Designing a minibinder for a DUF6673 domain-containing protein

The surface covered by the binder is mostly helical, a patch of aliphatic and aromatic side chains with charged residues and a loop alongside. It belongs to a DUF6673 domain-containing protein from Erysipelotrichales. All structures and binding effects described here are computed predictions, and none has been measured.

Target sequence: MSQYKIPEWEINGVKLPFDFDDLDTMERYKKALAQMNKDAKTVIVEGDRAEIIKSHYDIFSKVYDTIFGEGTSEKIFKGKANLRQCFETYDNFVEFVKQCRNRSDNAYNQRMQKYIGKDKRNKRKHK

Starting binder sequence: SLEAEKEALRKEARRLKRYLKAKPKDKKKRQKARKIKAAVLLGIMTIKMSFALAGIEDDDDEDEEDFKELIAQND

Predicted structure:
Amino acid sequence: MSQYKIPEWEINGVKLPFDFDDLDTMERYKKALAQMNKDAKTVIVEGDRAEIIKSHYDIFSKVYDTIFGEGTSEKIFKGKANLRQCFETYDNFVEFVKQCRNRSDNAYNQRMQKYIGKDKRNKRKHK
Amino acid sequence: SLEAEKEALRKEARRLKRYLKAKPKDKKKRQKARKIKAAVLLGIMTIKMSFALAGIEDDDDEDEEDFKELIAQND
Repeated sequence: MSQYKIPEWEINGVKLPFDFDDLDTMERYKKALAQMNKDAKTVIVEGDRAEIIKSHYDIFSKVYDTIFGEGTSEKIFKGKANLRQCFETYDNFVEFVKQCRNRSDNAYNQRMQKYIGKDKRNKRKHK
Repeated sequence: SLEAEKEALRKEARRLKRYLKAKPKDKKKRQKARKIKAAVLLGIMTIKMSFALAGIEDDDDEDEEDFKELIAQND
């Protein structure tokens, strides 16, 4: 009996389900995009270093909280606003989403290939 | 297209980087240029999320390095 498993973004000891085939998830993703585009116009990039760090932390926090739910960024960052970590976490997230898209596309293509009689061979698993 | 939009933003960011590197004397114009550059660079970063969603390959990390450079060189 097969079980469907939703991919999970694993970051800083947190596991966050991200279903690329789920409509609500994709709508929240697009909402986070729109929010980030808007927030970029008011980001603080000069002056007080603490304000710069907080401004960037808040922008990225909204992304994760919008997609995964309220409180998510607090879990990821453990209450610490670190600018380097903000960028590294965002790079990790974007790469994870790319992998989710690729897996969804590959699964879709494999289903279509079976319909037309062409089958993509997978690597053999070792016991 | 998203690729054309990203390239237009990258060109603008490069122009603003060159302007700021020349250390223009007008403080208010410098501050405005930094703010616009930051908005442009964050726009590029949000396009990366759009690329990931759409399955568009992006082979350039230069924009993120420009953003890190902008943050590191504040005065």

The binder has 75 residues and meets the target with its second and third helices. Each design is made from, and compared with, the best one so far, called the template. The starting binder is the first template.

1. In the computational model, does K35N tighten or loosen the complex? Prediction: neither, so the template stays. The binder's K35, in helix 2, only grazes target V45. Asparagine is shorter and uncharged, and it brushes target V45, E46 and I52 without settling against any of them. Elsewhere, binder L42 gains target F60 while binder I71 loses target L83. One loose contact seems to have been traded for another.

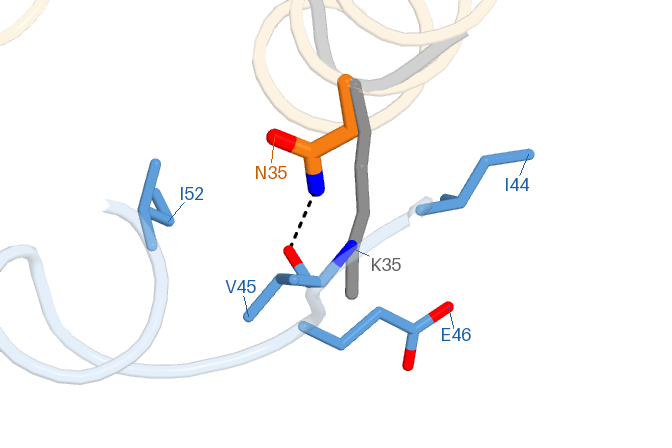
K35N near target I44, V45, E46 and I52, with the old binder laid onto the new pose and, as in all close-ups, the old side chain gray, the new one orange and target residues blue. Each close-up shows one of several predicted models, with close polar atoms joined by dashes; a bond that most other predictions lack is treated as absent in the text.

2. Could you say whether G55N/N74Y/D75E tends to improve or spoil binding? Prediction: it tends to spoil it, and the template is kept. All three are binder loop positions. G55 lies at the fringe of target R101, N74 skims target E46, G47 and I52, and D75 has no lasting partner. The variant cannot be placed reliably on the target. Such faint original contacts do not explain the loss or single out a change.

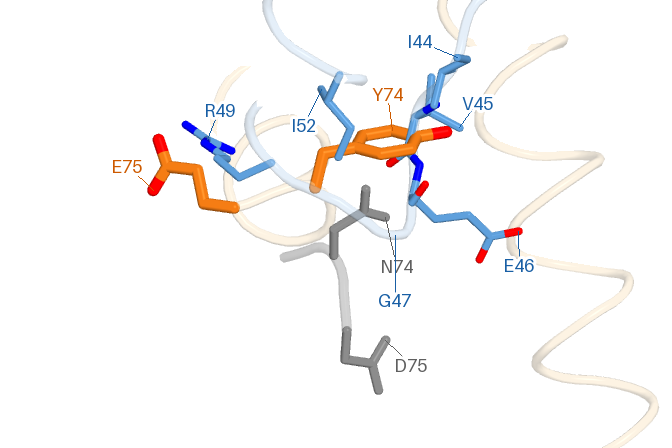
N74Y and D75E, with the variant laid onto the earlier design's pose near target V45, E46, G47, R49 and I52.

3. Choose one label for L42Y/T46M/A52G: beneficial, detrimental or neutral. Prediction: detrimental, and the changes are dropped. Along binder helix 2, L42 rests against target A40 and V43, T46 against M36, and A52 against V97 and K98. No dependable arrangement emerges for the variant. Tyrosine and methionine may crowd the interface, while glycine removes a methyl group and favors helices less, but these effects cannot be separated.

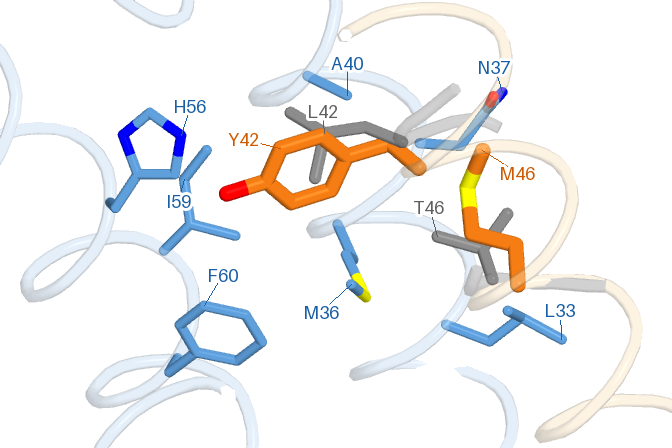
L42Y and T46M among target L33, M36, N37, A40, H56, I59 and F60.

4. Is K35E/M49R/I71D expected to be affinity-enhancing or affinity-reducing? Prediction: strongly reducing, so the template stands. Binder M49, in helix 2, sits among target Y29, L33, V63 and Y90. Binder I71, in helix 3, lies against target V45 and L83, while K35 is peripheral. The model finds no convincing complex for the variant. Putting charges into two nonpolar settings is a plausible cause, though no change is tested alone here.

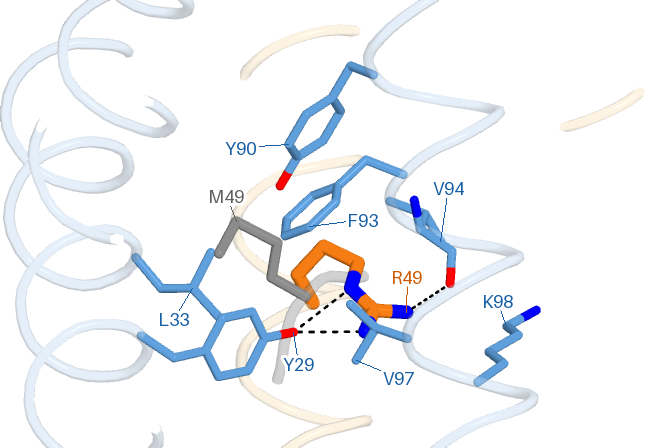
M49R with target Y29, L33, Y90, F93, V94, V97 and K98.

5. What's I71V likely to do to binding? Prediction: likely nothing, and isoleucine is retained. Valine keeps the hydrogen bond from the binder's backbone to target R49 and the contact with target L83, giving up only target V45. A slightly smaller branched side chain apparently serves as well at this spot in helix 3.

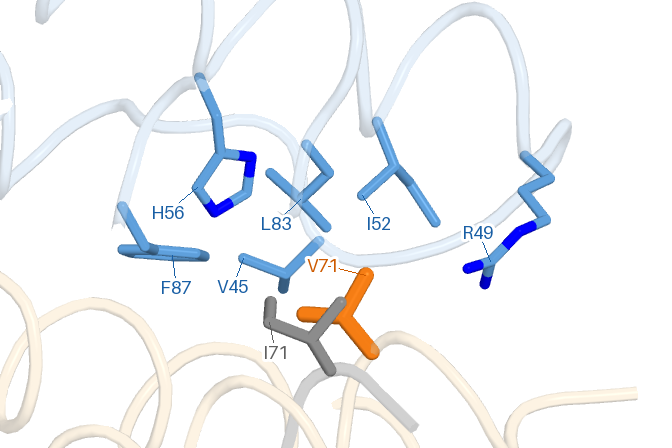
I71V beside target V45, R49, I52, H56, L83 and F87.

6. Is binding impaired by M45V? Prediction: yes, impaired, so methionine stays. From helix 2, binder M45 reaches target F60, F87 and Y90, and its backbone forms a hydrogen bond with Y90. With valine, the binder's placement becomes uncertain. A long, flexible side chain can mould itself to aromatic rings, and short, branched valine probably cannot span the same space.

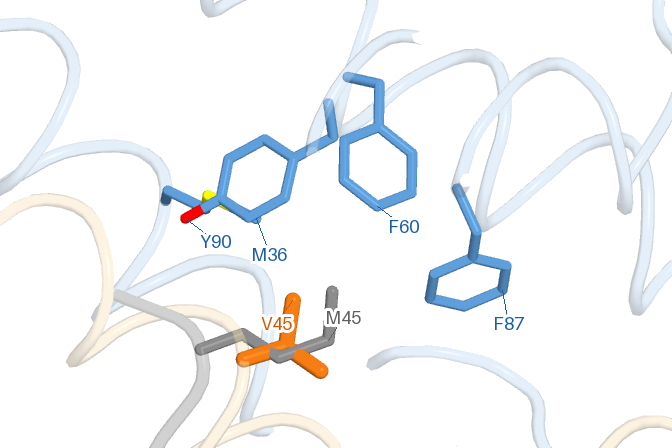
M45V facing target M36, F60, F87 and Y90.

7. Does K37M/T46V/K68F tighten or loosen the modelled complex? Prediction: it tightens the complex, and this design becomes the template. Binder position 37, in helix 2, has no steady partner before or after. Nearby V46 swaps threonine's hydroxyl for a methyl group, keeping target M36 and adding target N37. In helix 3, binder K68 lay against target F87, whereas F68 meets L83. Binder S50 gains target L33, and binder I71 loses its links to target R49 and L83. A more nonpolar face may suit this patch, but the credit belongs to the three changes together.

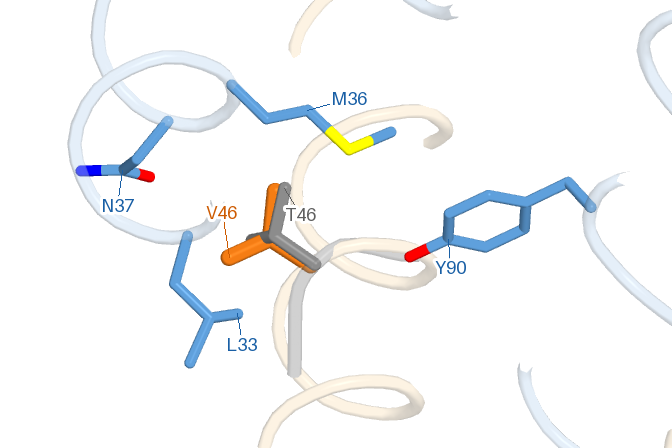
T46V next to target L33, M36, N37 and Y90.

8. Does M49V tend to improve or spoil binding? Prediction: it tends to spoil it badly, and the template is unchanged. Binder M49 extends into the pocket lined by target Y29, L33, V63 and Y90, with a hydrogen bond from its backbone to Y29. The valine variant has no trustworthy docked position. Since valine is also nonpolar, the pocket seems to require methionine's reach and shape as well as its greasiness.

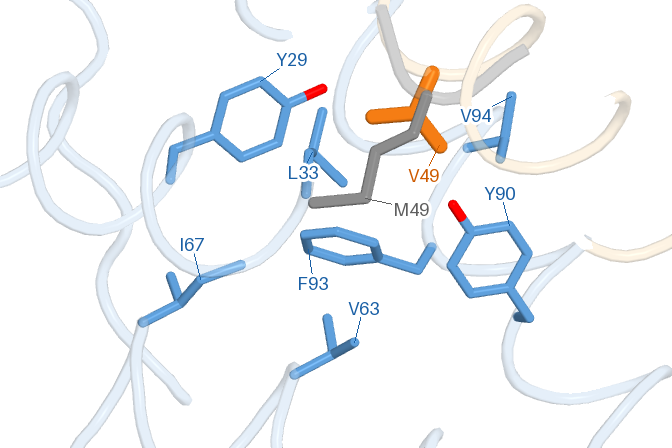
M49V amid target Y29, L33, V63, I67, Y90, F93 and V94.

9. Is L42S/A52L/L53E best labelled beneficial, detrimental or neutral? Prediction: highly detrimental, and none of it is kept. In binder helix 2, L42 covers target A40 and V43, and A52 touches V97. Binder L53 nestles against target F20, Y29 and K30, its backbone bonding to R101. The variant's binding mode is unresolved. Replacing two leucines with a small polar residue and a charged one probably strips away nonpolar contact, although each change's share is unknown.

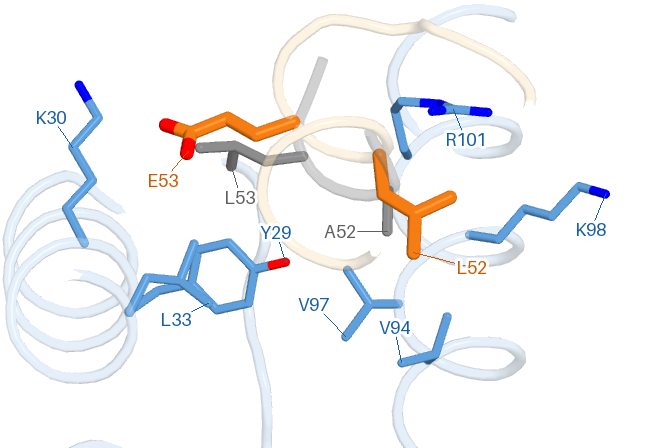
L53E and A52L near target Y29, K30, L33, V94, V97, K98 and R101.

10. Is A8K expected to enhance or reduce affinity? Prediction: neither, and the template carries on. Position 8 lies in binder helix 1, where neither alanine nor lysine keeps in contact with the target. The added charge presumably just faces solvent.

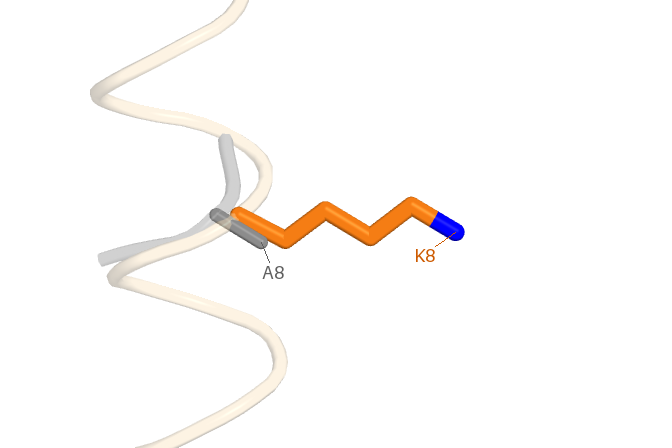
A8K, with no target residue close enough to be drawn.

11. What is A52L likely to do to binding? Prediction: likely very little, so alanine remains. Binder A52 touches target V97, and the larger leucine reaches K98 too. Its neighbors in helix 2 rearrange their contacts. Binder V46 picks up target L33, and M49 exchanges target V63 for F93 and V94, while binder S50 loses target L33 and L53 loses target F20. The gains and losses may roughly cancel.

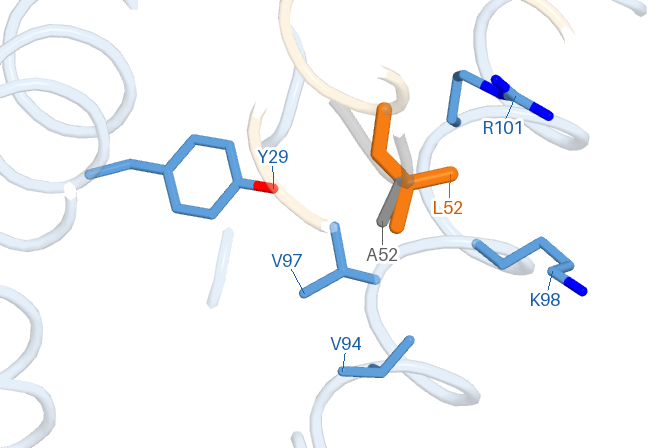
A52L alongside target Y29, V94, V97, K98 and R101.

12. Is binding impaired by A54N? Prediction: not at all; it is enhanced, and this design is the new template. At the end of binder helix 2, the backbone of A54 forms a hydrogen bond with target R101, whereas N54 only brushes that arginine. The contacts do not account for the gain. Asparagine often suits helix ends, so an effect on the binder's own shape is one possibility.

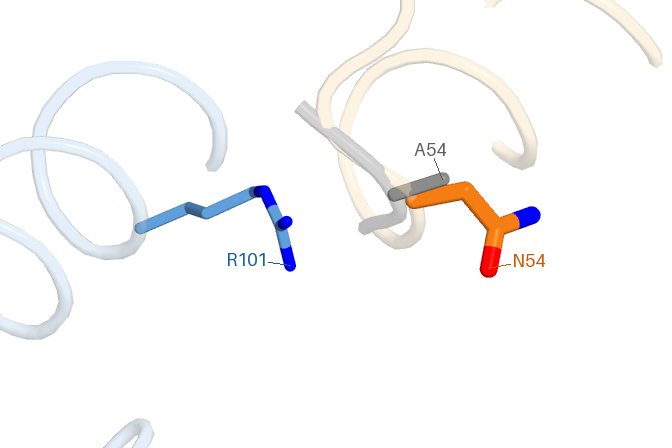
A54N beside target R101.

13. In the model, does A52L tighten or loosen the complex on this template? Prediction: it loosens the complex, and alanine is kept. Both side chains touch target V97 and K98, so leucine gains no partner of its own. Binder V46 again acquires target L33, M49 trades target V63 for F93 and V94, and S50 loses target L33. This time binder L42 also loses target H56. The extra bulk may shift helix 2, at a cost that depends on the surrounding sequence.

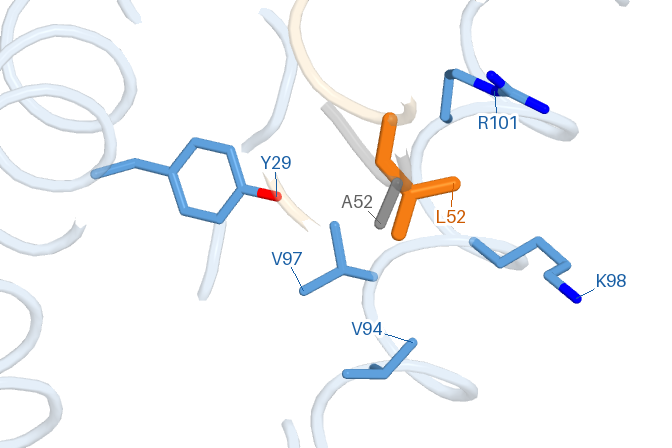
A52L with target Y29, V94, V97, K98 and R101.

14. Could you say whether L53P tends to improve or spoil binding? Prediction: it tends to spoil it, so the template holds. Binder L53 lies against target F20 and Y29, with a backbone hydrogen bond to R101. Proline keeps both aromatic partners and adds target V97, but the hydrogen bond disappears, and binder F68 loses target L83. Proline's rigid ring probably distorts the end of helix 2.

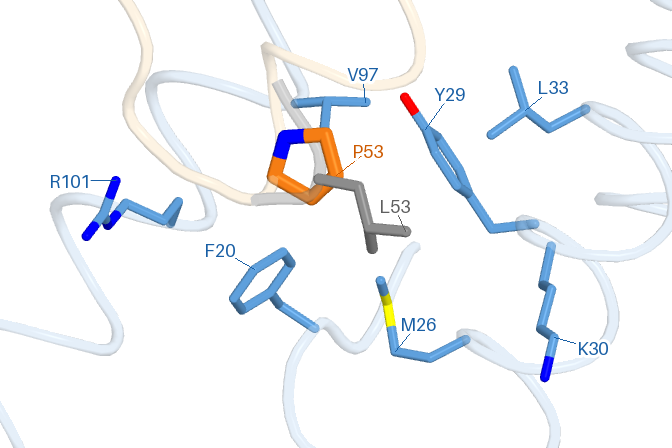
L53P among target F20, M26, Y29, K30, L33, V97 and R101.

15. Choose a label for K35N on the present template: beneficial, detrimental or neutral. Prediction: strongly beneficial, and it is carried forward as the template. Here binder K35 rests against target V45 and E46. N35 instead forms a hydrogen bond with the backbone of V45 and fits against V45 and I52. Binder K32 now meets target V45 and makes a salt bridge with E46, although binder M45 loses target F60 and F68 loses target L83. The short amide appears to fasten the target's loop. The same change made no such bond in design 1, so the intervening changes may have positioned it to do so.

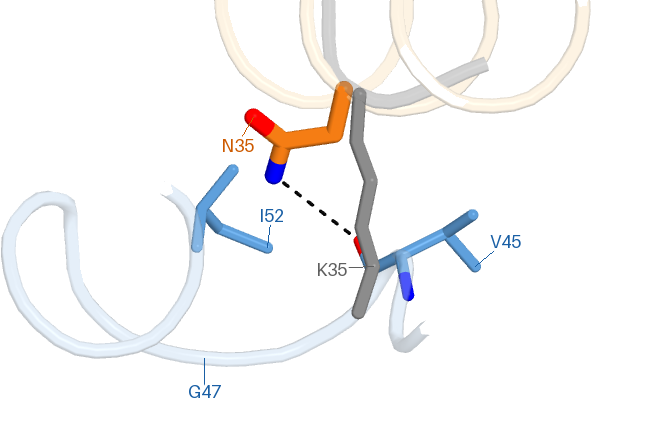
K35N near target V45, G47 and I52, with the old binder laid onto the new pose.

16. Is K48N expected to be affinity-enhancing or affinity-reducing? Prediction: sharply reducing, and lysine stays. Binder K48, in helix 2, forms a salt bridge with target D91 and lies along V94. Asparagine lacks both the charge and the length, so the bridge goes and V94 is hardly reached. Binder M45 regains target F60, but binder A38, F68 and I71 lose target H56, E88 and L83, respectively. The charge pair probably helps hold the wider interface in place.

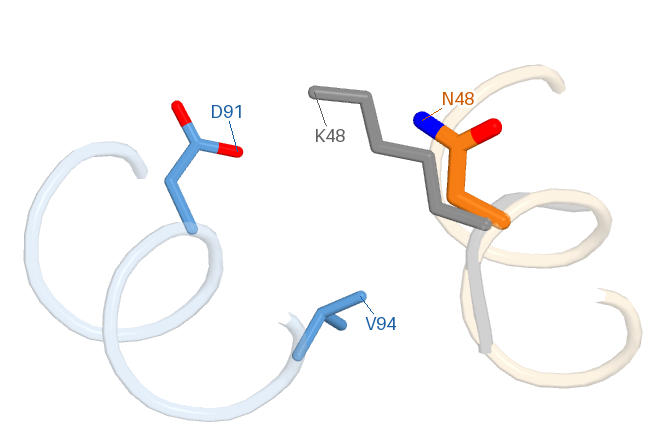
K48N opposite target D91 and V94.

17. What's V46L/G55S/I71V likely to do to binding? Prediction: likely diminish it greatly, so the changes are discarded. Binder L46 keeps valine's partners, target M36 and N37. In the binder's loop, S55 presses against target R101, which glycine only skimmed. Binder V71 preserves the links to target R49, L83 and F87. Binder M45 loses target F87, while binder A38 gains it, L42 gains target M36 and N74 bonds to target R49. These contacts do not explain so large a drop. I71V was tolerated in design 5, which points toward the other changes, but that was on a different template.

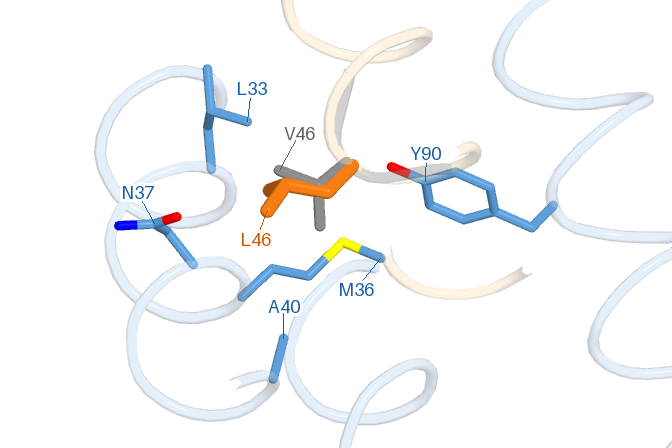
V46L against target L33, M36, N37, A40 and Y90.

18. Is binding impaired by M49F? Prediction: yes, severely, and methionine is retained. Phenylalanine keeps binder M49's backbone bond to target Y29 and its contacts with Y29, A32, L33, V63 and Y90, and it adds I67 and F93. However, binder A38 loses target H56, L53 loses target F20 and F68 loses target E88. The rigid ring may overfill the pocket and unseat the binder elsewhere. More contact at one position need not mean a better overall fit.

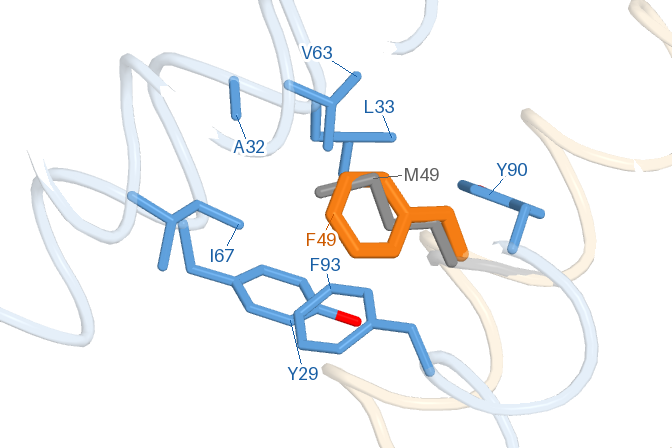
M49F surrounded by target Y29, A32, L33, V63, I67, Y90 and F93.

19. In the computational model, does A52S tighten or loosen the complex? Prediction: neither, and the template stays. Serine keeps the contacts of binder A52 with target V97 and K98 and adds a hydrogen bond to the backbone of target V94. Binder E57 also gains a salt bridge with target K98. These polar links may do little more than repay the cost of displacing water.

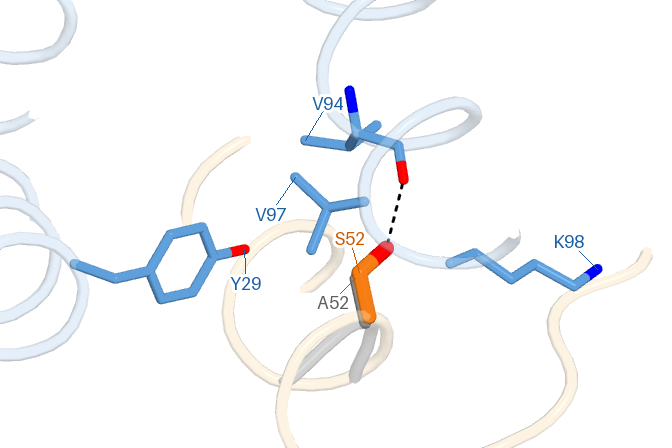
A52S next to target Y29, V94, V97 and K98.

The best design overall is design 15, which carries K35N/K37M/T46V/A54N/K68F. It is predicted to bind far better than the starting binder, and its interface is modelled with confidence.

Final binder sequence: SLEAEKEALRKEARRLKRYLKAKPKDKKKRQKARNIMAAVLLGIMVIKMSFALNGIEDDDDEDEEDFFELIAQND

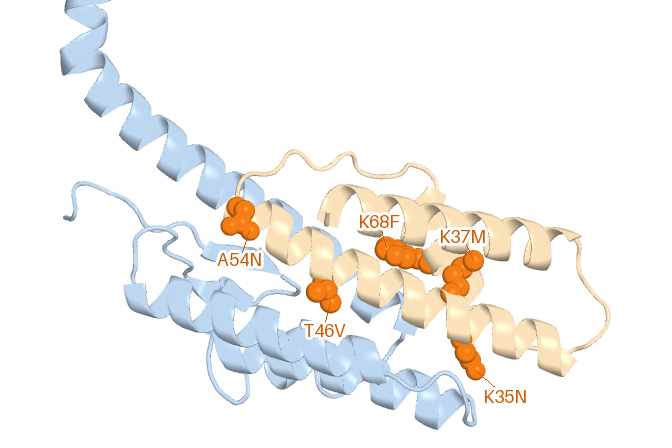
The whole final complex, with the target pale blue, the binder pale orange and the side chains that differ from the start as orange spheres.

For this target, the predictions favor a binder whose helix 2 presents flexible nonpolar side chains at the center and well-placed polar ones at the edges. Methionine is favored at binder position 49, in the pocket of target Y29, L33, V63 and Y90, where both smaller valine and larger phenylalanine fare much worse. Methionine is also preferred to valine at binder position 45, against target F87 and Y90. Binder L42 and L53 extend this nonpolar strip, though L42 is only ever changed alongside other residues.

At the edges, the predictions favor binder K48 paired with target D91, and binder N35 bonded to the backbone of target V45, with K32 reaching target E46. The advantage of N35 appears only on the later template. Asparagine is favored at binder position 54 for reasons the contacts leave open, and V46 and F68 are supported as a group with M37. A small alanine or serine suits binder position 52, and isoleucine or valine can serve at 71.

The predictions argue against proline at binder position 53, against losing the lysine at 48, and against adding bulk at 49 or 52 simply to touch more of the target. Designs that put charges into the nonpolar contacts also fare poorly, although those changes come only in combination.